# An antibody at the histidine site of SdhE

A histidine at the end of a helix marks this site on SdhE, an FAD assembly factor from Pseudomonadota. A short loop bearing an aspartate follows it, and a lysine-bearing helix lies nearby. The binder is an antibody Fv. All structures and outcomes here come from computer prediction rather than measurement, and real binding may differ.

Target sequence: MTEQLNRLRWRCRRGMLELDAWLEGFLDTAFGHLDPVEQAAFGRLVEQEDMDLYAWLTGQASPPAEFQAVIEKIRKVTSR

Starting Fv: VH: QVQLQQSGADLVRPGASVKLSCTASGFTITSVYMHWVKQRPEQGLEWIGRIFPADGDTKYAPKFQDKATLTADTSSNTAYLQLSSLTSEDTAVYYCGRIRYHSSWGQGTTLTVSS VL: DIVMTQSQKLMSTSVGDRVSITCKASQIVNNWLAWYQQKPGQSPKPLIYLASNRQTGVPDRFTGSGSGTDFTLTINNVQSDDLADYFCLQAYQSPLTFGAGTKLELK

Co-folded model of the target and the binder:
């Protein structure tokens, strides 16, 4: 696992069960296959606040445009 | 064990359309980009495009924008490449695969376009 | 489009040698560079991803190096089974583009 992946995994662990499952699950399955722009967007996404991430992933709020594509992929890859 | 099984060789006439298939086993295509690549001896390897089957997100090389259509059926774990308005320039071997992390490629499909 | 140049089209070597195959990108691709091996009648076999990471099952005599625009695939202790075409792929920017390949053959 690269240094980039280790750093991202650390950032994905937020201490919220659902959020951790979504973010780490996506990191372990789809992240490595994404384009560079999408990987960079995910990197910026995990810097956002937990409540914003939760609202976007549950569909309670619309994510900013820069995150819309990656949020959709996280939801579709880890759908419940 | 990971495998990508592509459809068999095809011989078609100019002007026709063809739909090539790529069925994955050992992994689920929903969470990866499935890529398609064309290979000709004199032109080498050319990237056609890719699809993210989970959300249907596609991207094509400009050269193939009006030639190729990428689709996927997640229930059958199969990706498809449709080529339209075939010409002799479309005679090639076509590969499907994953690129980057856990890279794997199918065995290739030989397409021959002949009048 | 990013042009990937492999300046050596053909390289002659002997079993046991150390060989370096180069690939140069026309623009910075950071470390989004992969190496593939292809033998006649076969599909490409992945060797290296992200410039320097070996794919599973690839012997450690294959090493990738470089970043930015200049990349090298090094094969230590060449085996007869290593005689093939080798090509690079940049996956930094669409359209993804391949080098034209370097054929490795015995002297």
């Amino acid at each position: 696992m690269t240094e980039q992946l280790n750093r991202l995994r650390w950032r994905c662990r937020r201490g919220m069960l659902e959020l951790d499952a979504w973010l780490e699950g996506f990191l372990d399955t789809a992240f490595g296959h994404l384009d560079p722009v999408e990987q960079a967007a995910f990197g910026r996404l995990v810097e956002q606040e937990d409540m914003d991430l939760y609202a976007w992933l549950t569909g309670q709020a619309s994510p900013p445009a820069e995150f819309q594509a990656v949020i959709e992929k996280i939801r579709k890859v880890t759908s419940r | 064990q990971v495998q990508l099984q592509q459809s068999g060789a095809d011989l078609v006439r100019p002007g026709a359309s063809v739909k090539l298939s790529c069925t994955a086993s050992g992994f689920t295509i929903t969470s990866v980009y499935m890529h398609w690549v064309k290979q000709r001896p004199e032109q080498g390897l050319e990237w056609i495009g890719r699809i993210f089957p989970a959300d249907g997100d596609t991207k094509y090389a400009p050269k193939f924008q009006d030639k190729a259509t990428l689709t996927a059926d997640t229930s059958s774990n199969t990706a498809y490449l449709q080529l339209s308005s075939l010409t002799s320039e479309d005679t090639a071997v076509y590969y499907c695969g994953r690129i980057r992390y856990h890279s794997s490629w199918g065995q290739g499909t030989t397409l021959t376009v002949s009048s | 489009d990013i042009v990937m140049t492999q300046s050596q089209k053909l390289m002659s070597t002997s079993v046991g040698d150390r060989v370096s195959i180069t690939c140069k990108a026309s623009q910075i691709v950071n470390n989004w560079l992969a190496w593939y091996q292809q033998k006649p009648g076969q599909s490409p076999k992945p060797l290296i991803y992200l410039a320097s990471n070996r794919q599973t099952g690839v012997p450690d005599r294959f090493t990738g190096s470089g970043s930015g625009t200049d990349f090298t695939l090094t094969i230590n202790n060449v085996q007869s089974d290593d005689l093939a075409d080798y090509f690079c792929l940049q996956a930094y920017q669409s359209p993804l583009t391949f080098g034209a390949g370097t054929k490795l053959e015995l002297k």

Antibody residues are labelled heavy or light and numbered sequentially along each chain. Each round modifies the template, the best design so far.

## CDR-H3 and its neighbours

Round 1 combines heavy H102P + light N53R. Heavy H102 only grazes target H33, and light N53 has no stable contact. The pair is expected to help and becomes the template. Light R53 reaches target M1, while heavy R98 and R100 settle against target H33, and R100 also against target L34. Heavy S31 leaves target V77. Proline may stiffen CDR-H3, but this round cannot separate the substitutions.

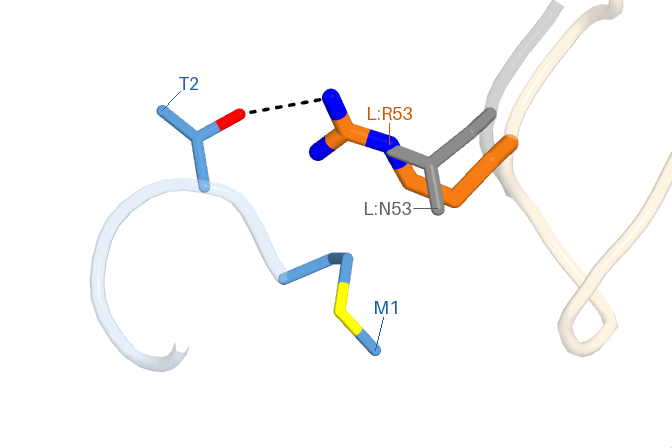
Light N53R near target M1 and T2, with the old side chain gray, the new one orange and target residues blue. The close-ups each come from a single predicted structure, whose polar contacts are dashed; the description keeps to bonds found in a majority of the models.

Round 2 tries heavy R100L. The arginine lies against target H33 and L34, hydrogen-bonds to the H33 backbone and forms a salt bridge with target D35. Predicted affinity is far lower, and the variant cannot be placed reliably. Leucine offers neither charge nor a side-chain hydrogen-bond donor, which probably explains the loss.

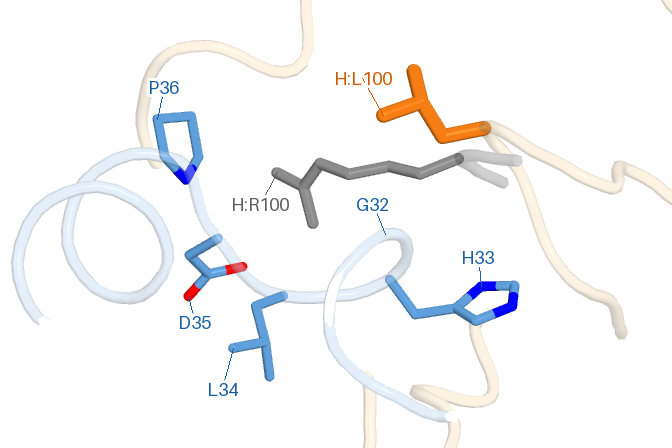
Heavy R100L, overlaid on the template's pose, with target G32 through P36.

In round 3, heavy S31N replaces a CDR-H1 serine resting on target T29. The variant is predicted to bind much more weakly, with no dependable binding geometry. The contacts do not explain this, though a polar amide may suit the spot poorly.

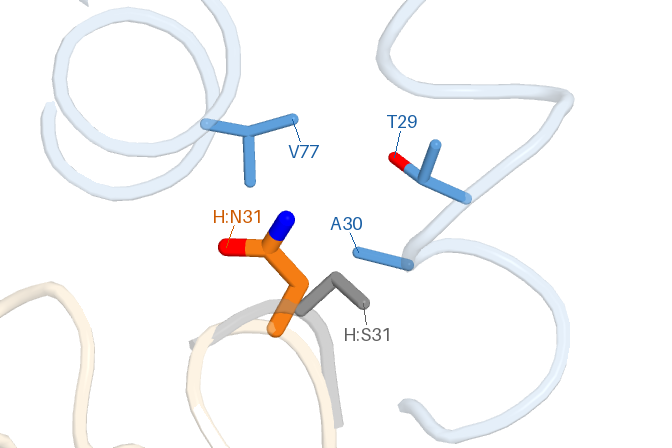
Heavy S31N beside target T29, A30 and V77.

Round 4, heavy R100Y, puts an aromatic ring in place of the arginine spanning target H33, L34 and D35. It underperforms badly in silico, and its placement is uncertain. Tyrosine can pack and donate a hydrogen bond, so the position seems to need arginine's charge or flexible reach.

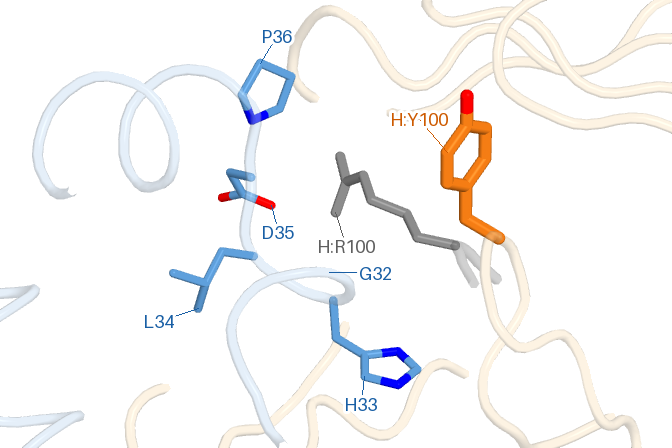
Heavy R100Y, overlaid on the template's pose, with target G32 through P36.

Round 5 makes heavy P102T, where the proline just brushes target H33. The substitution is expected to hurt. Threonine has no lasting contact, heavy R98 leaves target H33, heavy R100 leaves target L34, and heavy Y101 loses its backbone hydrogen bond to target H33. New contacts with target A30 and G32 evidently do not compensate. Proline probably works by positioning its neighbours.

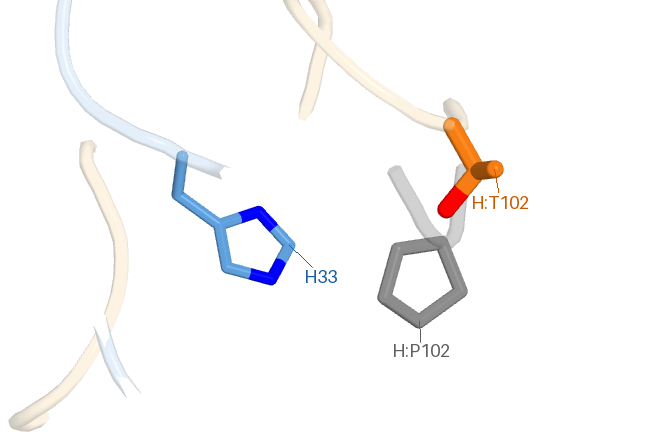
Heavy P102T next to target H33.

## CDR-H1

Round 6 exchanges the serine on target T29 through heavy S31I. This variant is predicted to bind more tightly and is carried forward. Isoleucine touches the same residue, and its hydrocarbon surface may cover the threonine methyl group better than serine or asparagine can.

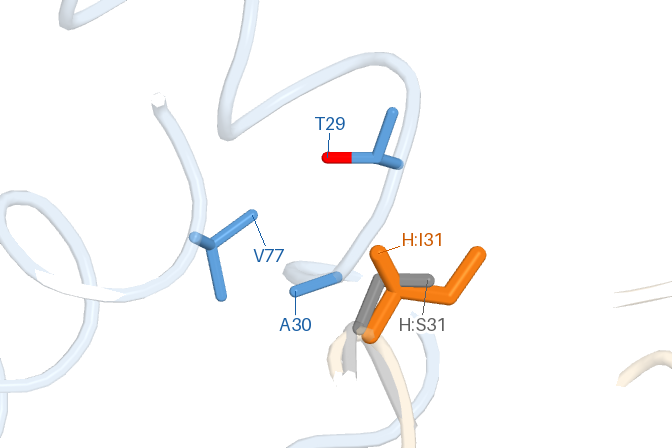
Heavy S31I beside target T29, A30 and V77.

Round 7 tests heavy Y33M. The tyrosine packs against target L34, E38 and K73, hydrogen-bonding to the latter two. Predicted affinity is lower. Methionine touches target H33 and L34 but loses those hydrogen bonds, and heavy R100 gives up packing and its bond to the target H33 backbone. Despite added contacts with target A30, K76 and V77, this charged patch apparently prefers a ring with a polar tip.

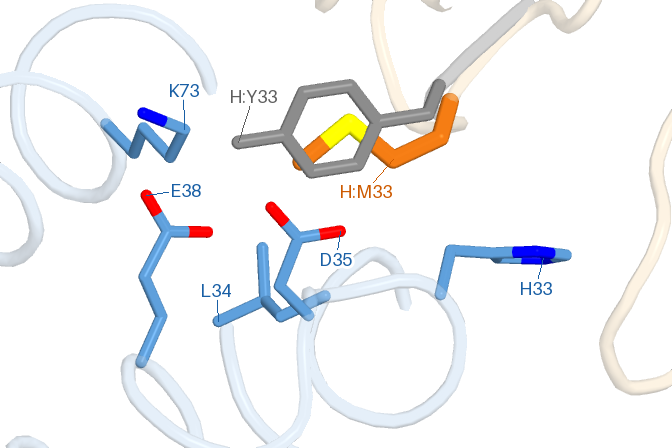
Heavy Y33M among target H33, L34, D35, E38 and K73.

Round 8 brings heavy V32P to a valine lying against target H33. It is predicted to be very harmful. Proline keeps that contact and heavy Y33 joins it, while heavy D55 stops packing against target K73. These shifts seem too small to explain the drop; proline may strain the CDR-H1 backbone.

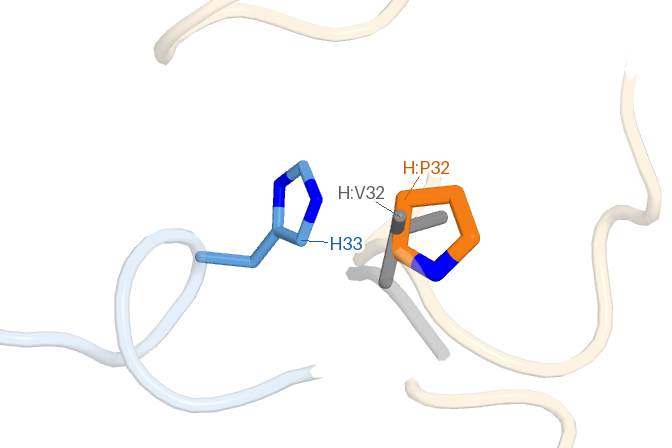
Heavy V32P against target H33.

## CDR-L3 and the heavy-chain loops

In round 9, light Y92F removes the hydroxyl from a ring resting on target P36. The substitution is predicted to be harmless but brings no clear gain, so the template keeps tyrosine. Phenylalanine makes the same contact, suggesting that the ring does the work.

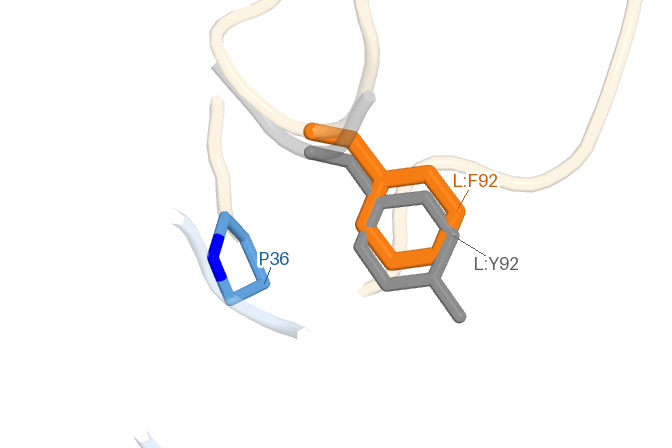
Light Y92F against target P36.

Round 10 joins heavy I31V + P102W, at residues that touch target T29 and skim target H33, respectively. Together they are expected to hurt severely, and no credible arrangement emerges. Valine offers less surface, and tryptophan trades backbone restraint for bulk; either could be responsible.

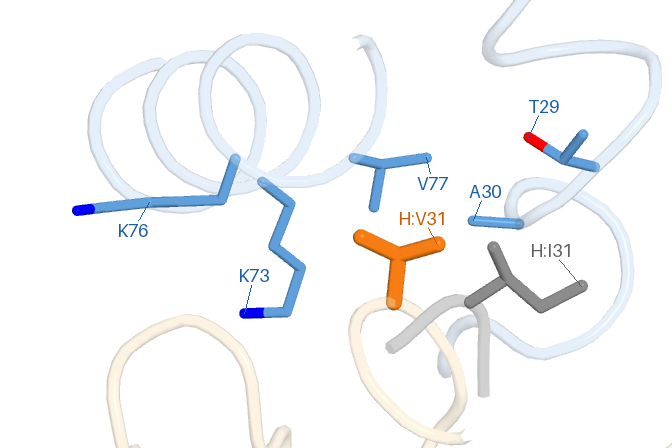
Heavy I31V, overlaid on the template's pose, with target T29, A30, K73, K76 and V77.

Round 11 pairs heavy D55N + P102S. The CDR-H2 aspartate packs and forms a salt bridge with target K73, while the proline lightly touches target H33. Predicted affinity falls steeply, leaving the binding mode unresolved. A lost charge pair and a looser CDR-H3 are both plausible causes.

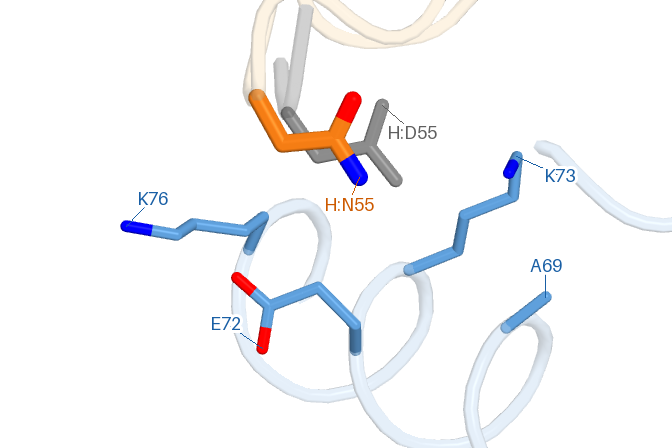
Heavy D55N, overlaid on the template's pose, with target A69, E72, K73 and K76.

Round 12, heavy P102H, restores the starting residue in place of the proline at the edge of target H33. The reversion underperforms in silico. The histidine makes no steady contact, and heavy R100 loses its packing on target H33 and L34 and its bond to the H33 backbone. This isolates a benefit of proline, probably through loop shape; light R53's own contribution remains unknown.

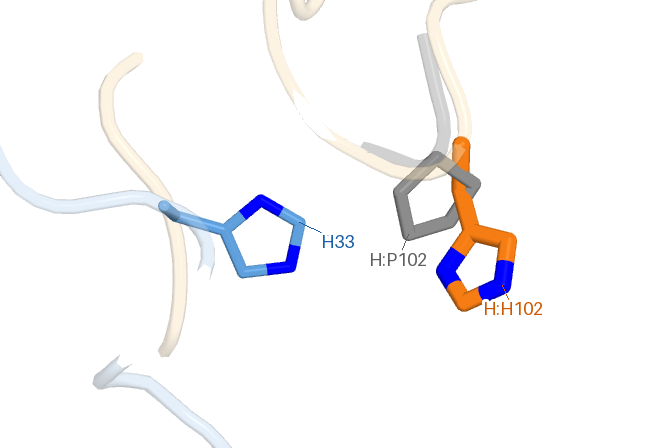
Heavy P102H next to target H33.

Round 13 makes light L96F, at a leucine with no persistent target contact. The variant outperforms the template in silico and replaces it. Phenylalanine only just reaches target D35, too little to explain the gain. It may instead improve packing between the heavy and light domains.

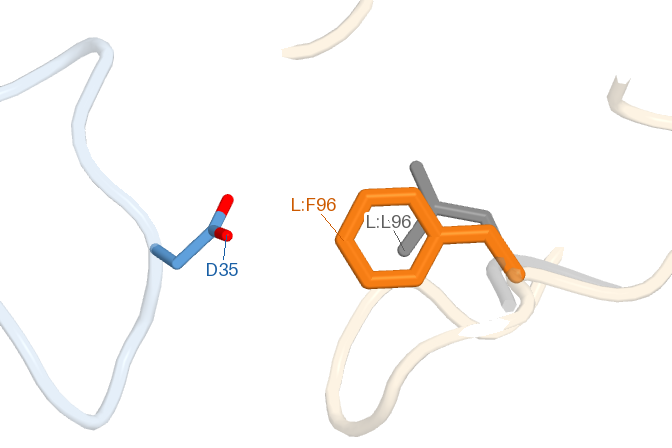
Light L96F near target D35.

Round 14 combines heavy T30V + D57S. The threonine grazes target V77; the aspartate forms a salt bridge with target K73 but sits near the like-charged target E38. The variant is predicted to bind far more weakly and finds no trustworthy position. Losing the salt bridge may outweigh relief from repulsion, although valine could also be at fault.

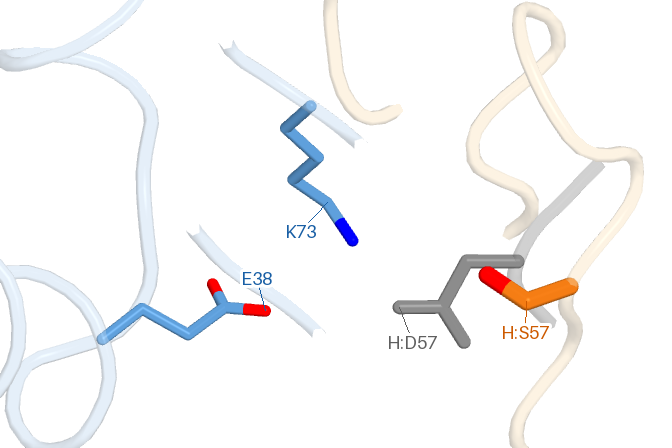
Heavy D57S, overlaid on the template's pose, with target E38 and K73.

Round 15 applies heavy V32T to the valine against target H33. It is predicted to be helpful and is kept. Threonine retains the packing and adds a hydrogen bond to the histidine, while heavy A54 meets target K76 and heavy R98 meets target H33. Its similar shape probably lets it supply a polar partner without disturbing the loop.

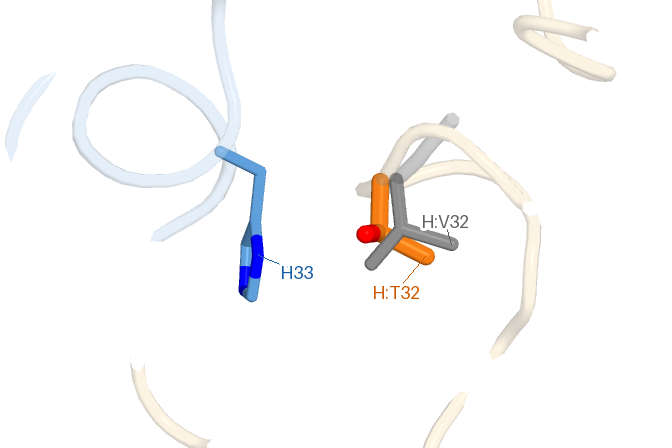
Heavy V32T against target H33.

## What the target asks of a binder

The best design carries heavy S31I + V32T + H102P and light N53R + L96F. Its modelled interface is confident, and its predicted affinity is far higher than at the start.

Final Fv: VH: QVQLQQSGADLVRPGASVKLSCTASGFTITITYMHWVKQRPEQGLEWIGRIFPADGDTKYAPKFQDKATLTADTSSNTAYLQLSSLTSEDTAVYYCGRIRYPSSWGQGTTLTVSS VL: DIVMTQSQKLMSTSVGDRVSITCKASQIVNNWLAWYQQKPGQSPKPLIYLASRRQTGVPDRFTGSGSGTDFTLTINNVQSDDLADYFCLQAYQSPFTFGAGTKLELK

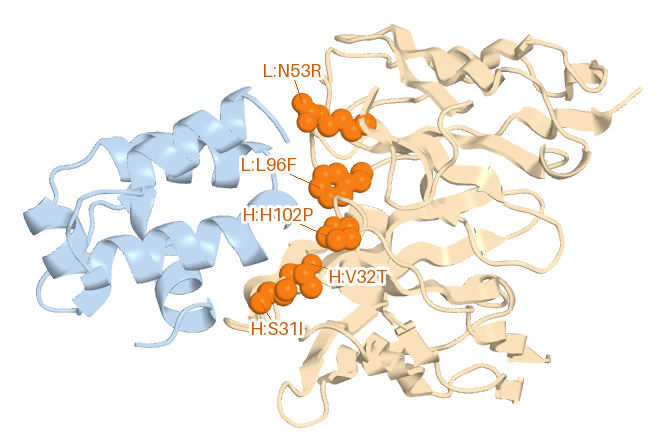
The whole final complex, with the target pale blue, the binder pale orange and side chains that differ from the start as orange spheres.

The predictions favor a close fit around target H33, L34 and D35: arginine at heavy 100 for backbone hydrogen bonds and a salt bridge, proline at heavy 102, apparently for loop shape, and threonine at heavy 32 for the histidine side chain. They also favor isoleucine at heavy 31 against target T29, tyrosine at heavy 33 toward target E38 and K73, and phenylalanine at light 96. Either tyrosine or phenylalanine serves at light 92, over target P36.

Heavy D55 and D57 pair with target K73 and seem worth keeping, though neither is tested alone. Heavy R50 on target D35, and heavy F52 across target A30, K73 and V77, appear in the final interface but are never varied.

The predictions disfavor leucine or tyrosine at heavy 100, asparagine at heavy 31, proline at heavy 32, methionine at heavy 33, and threonine or histidine at heavy 102.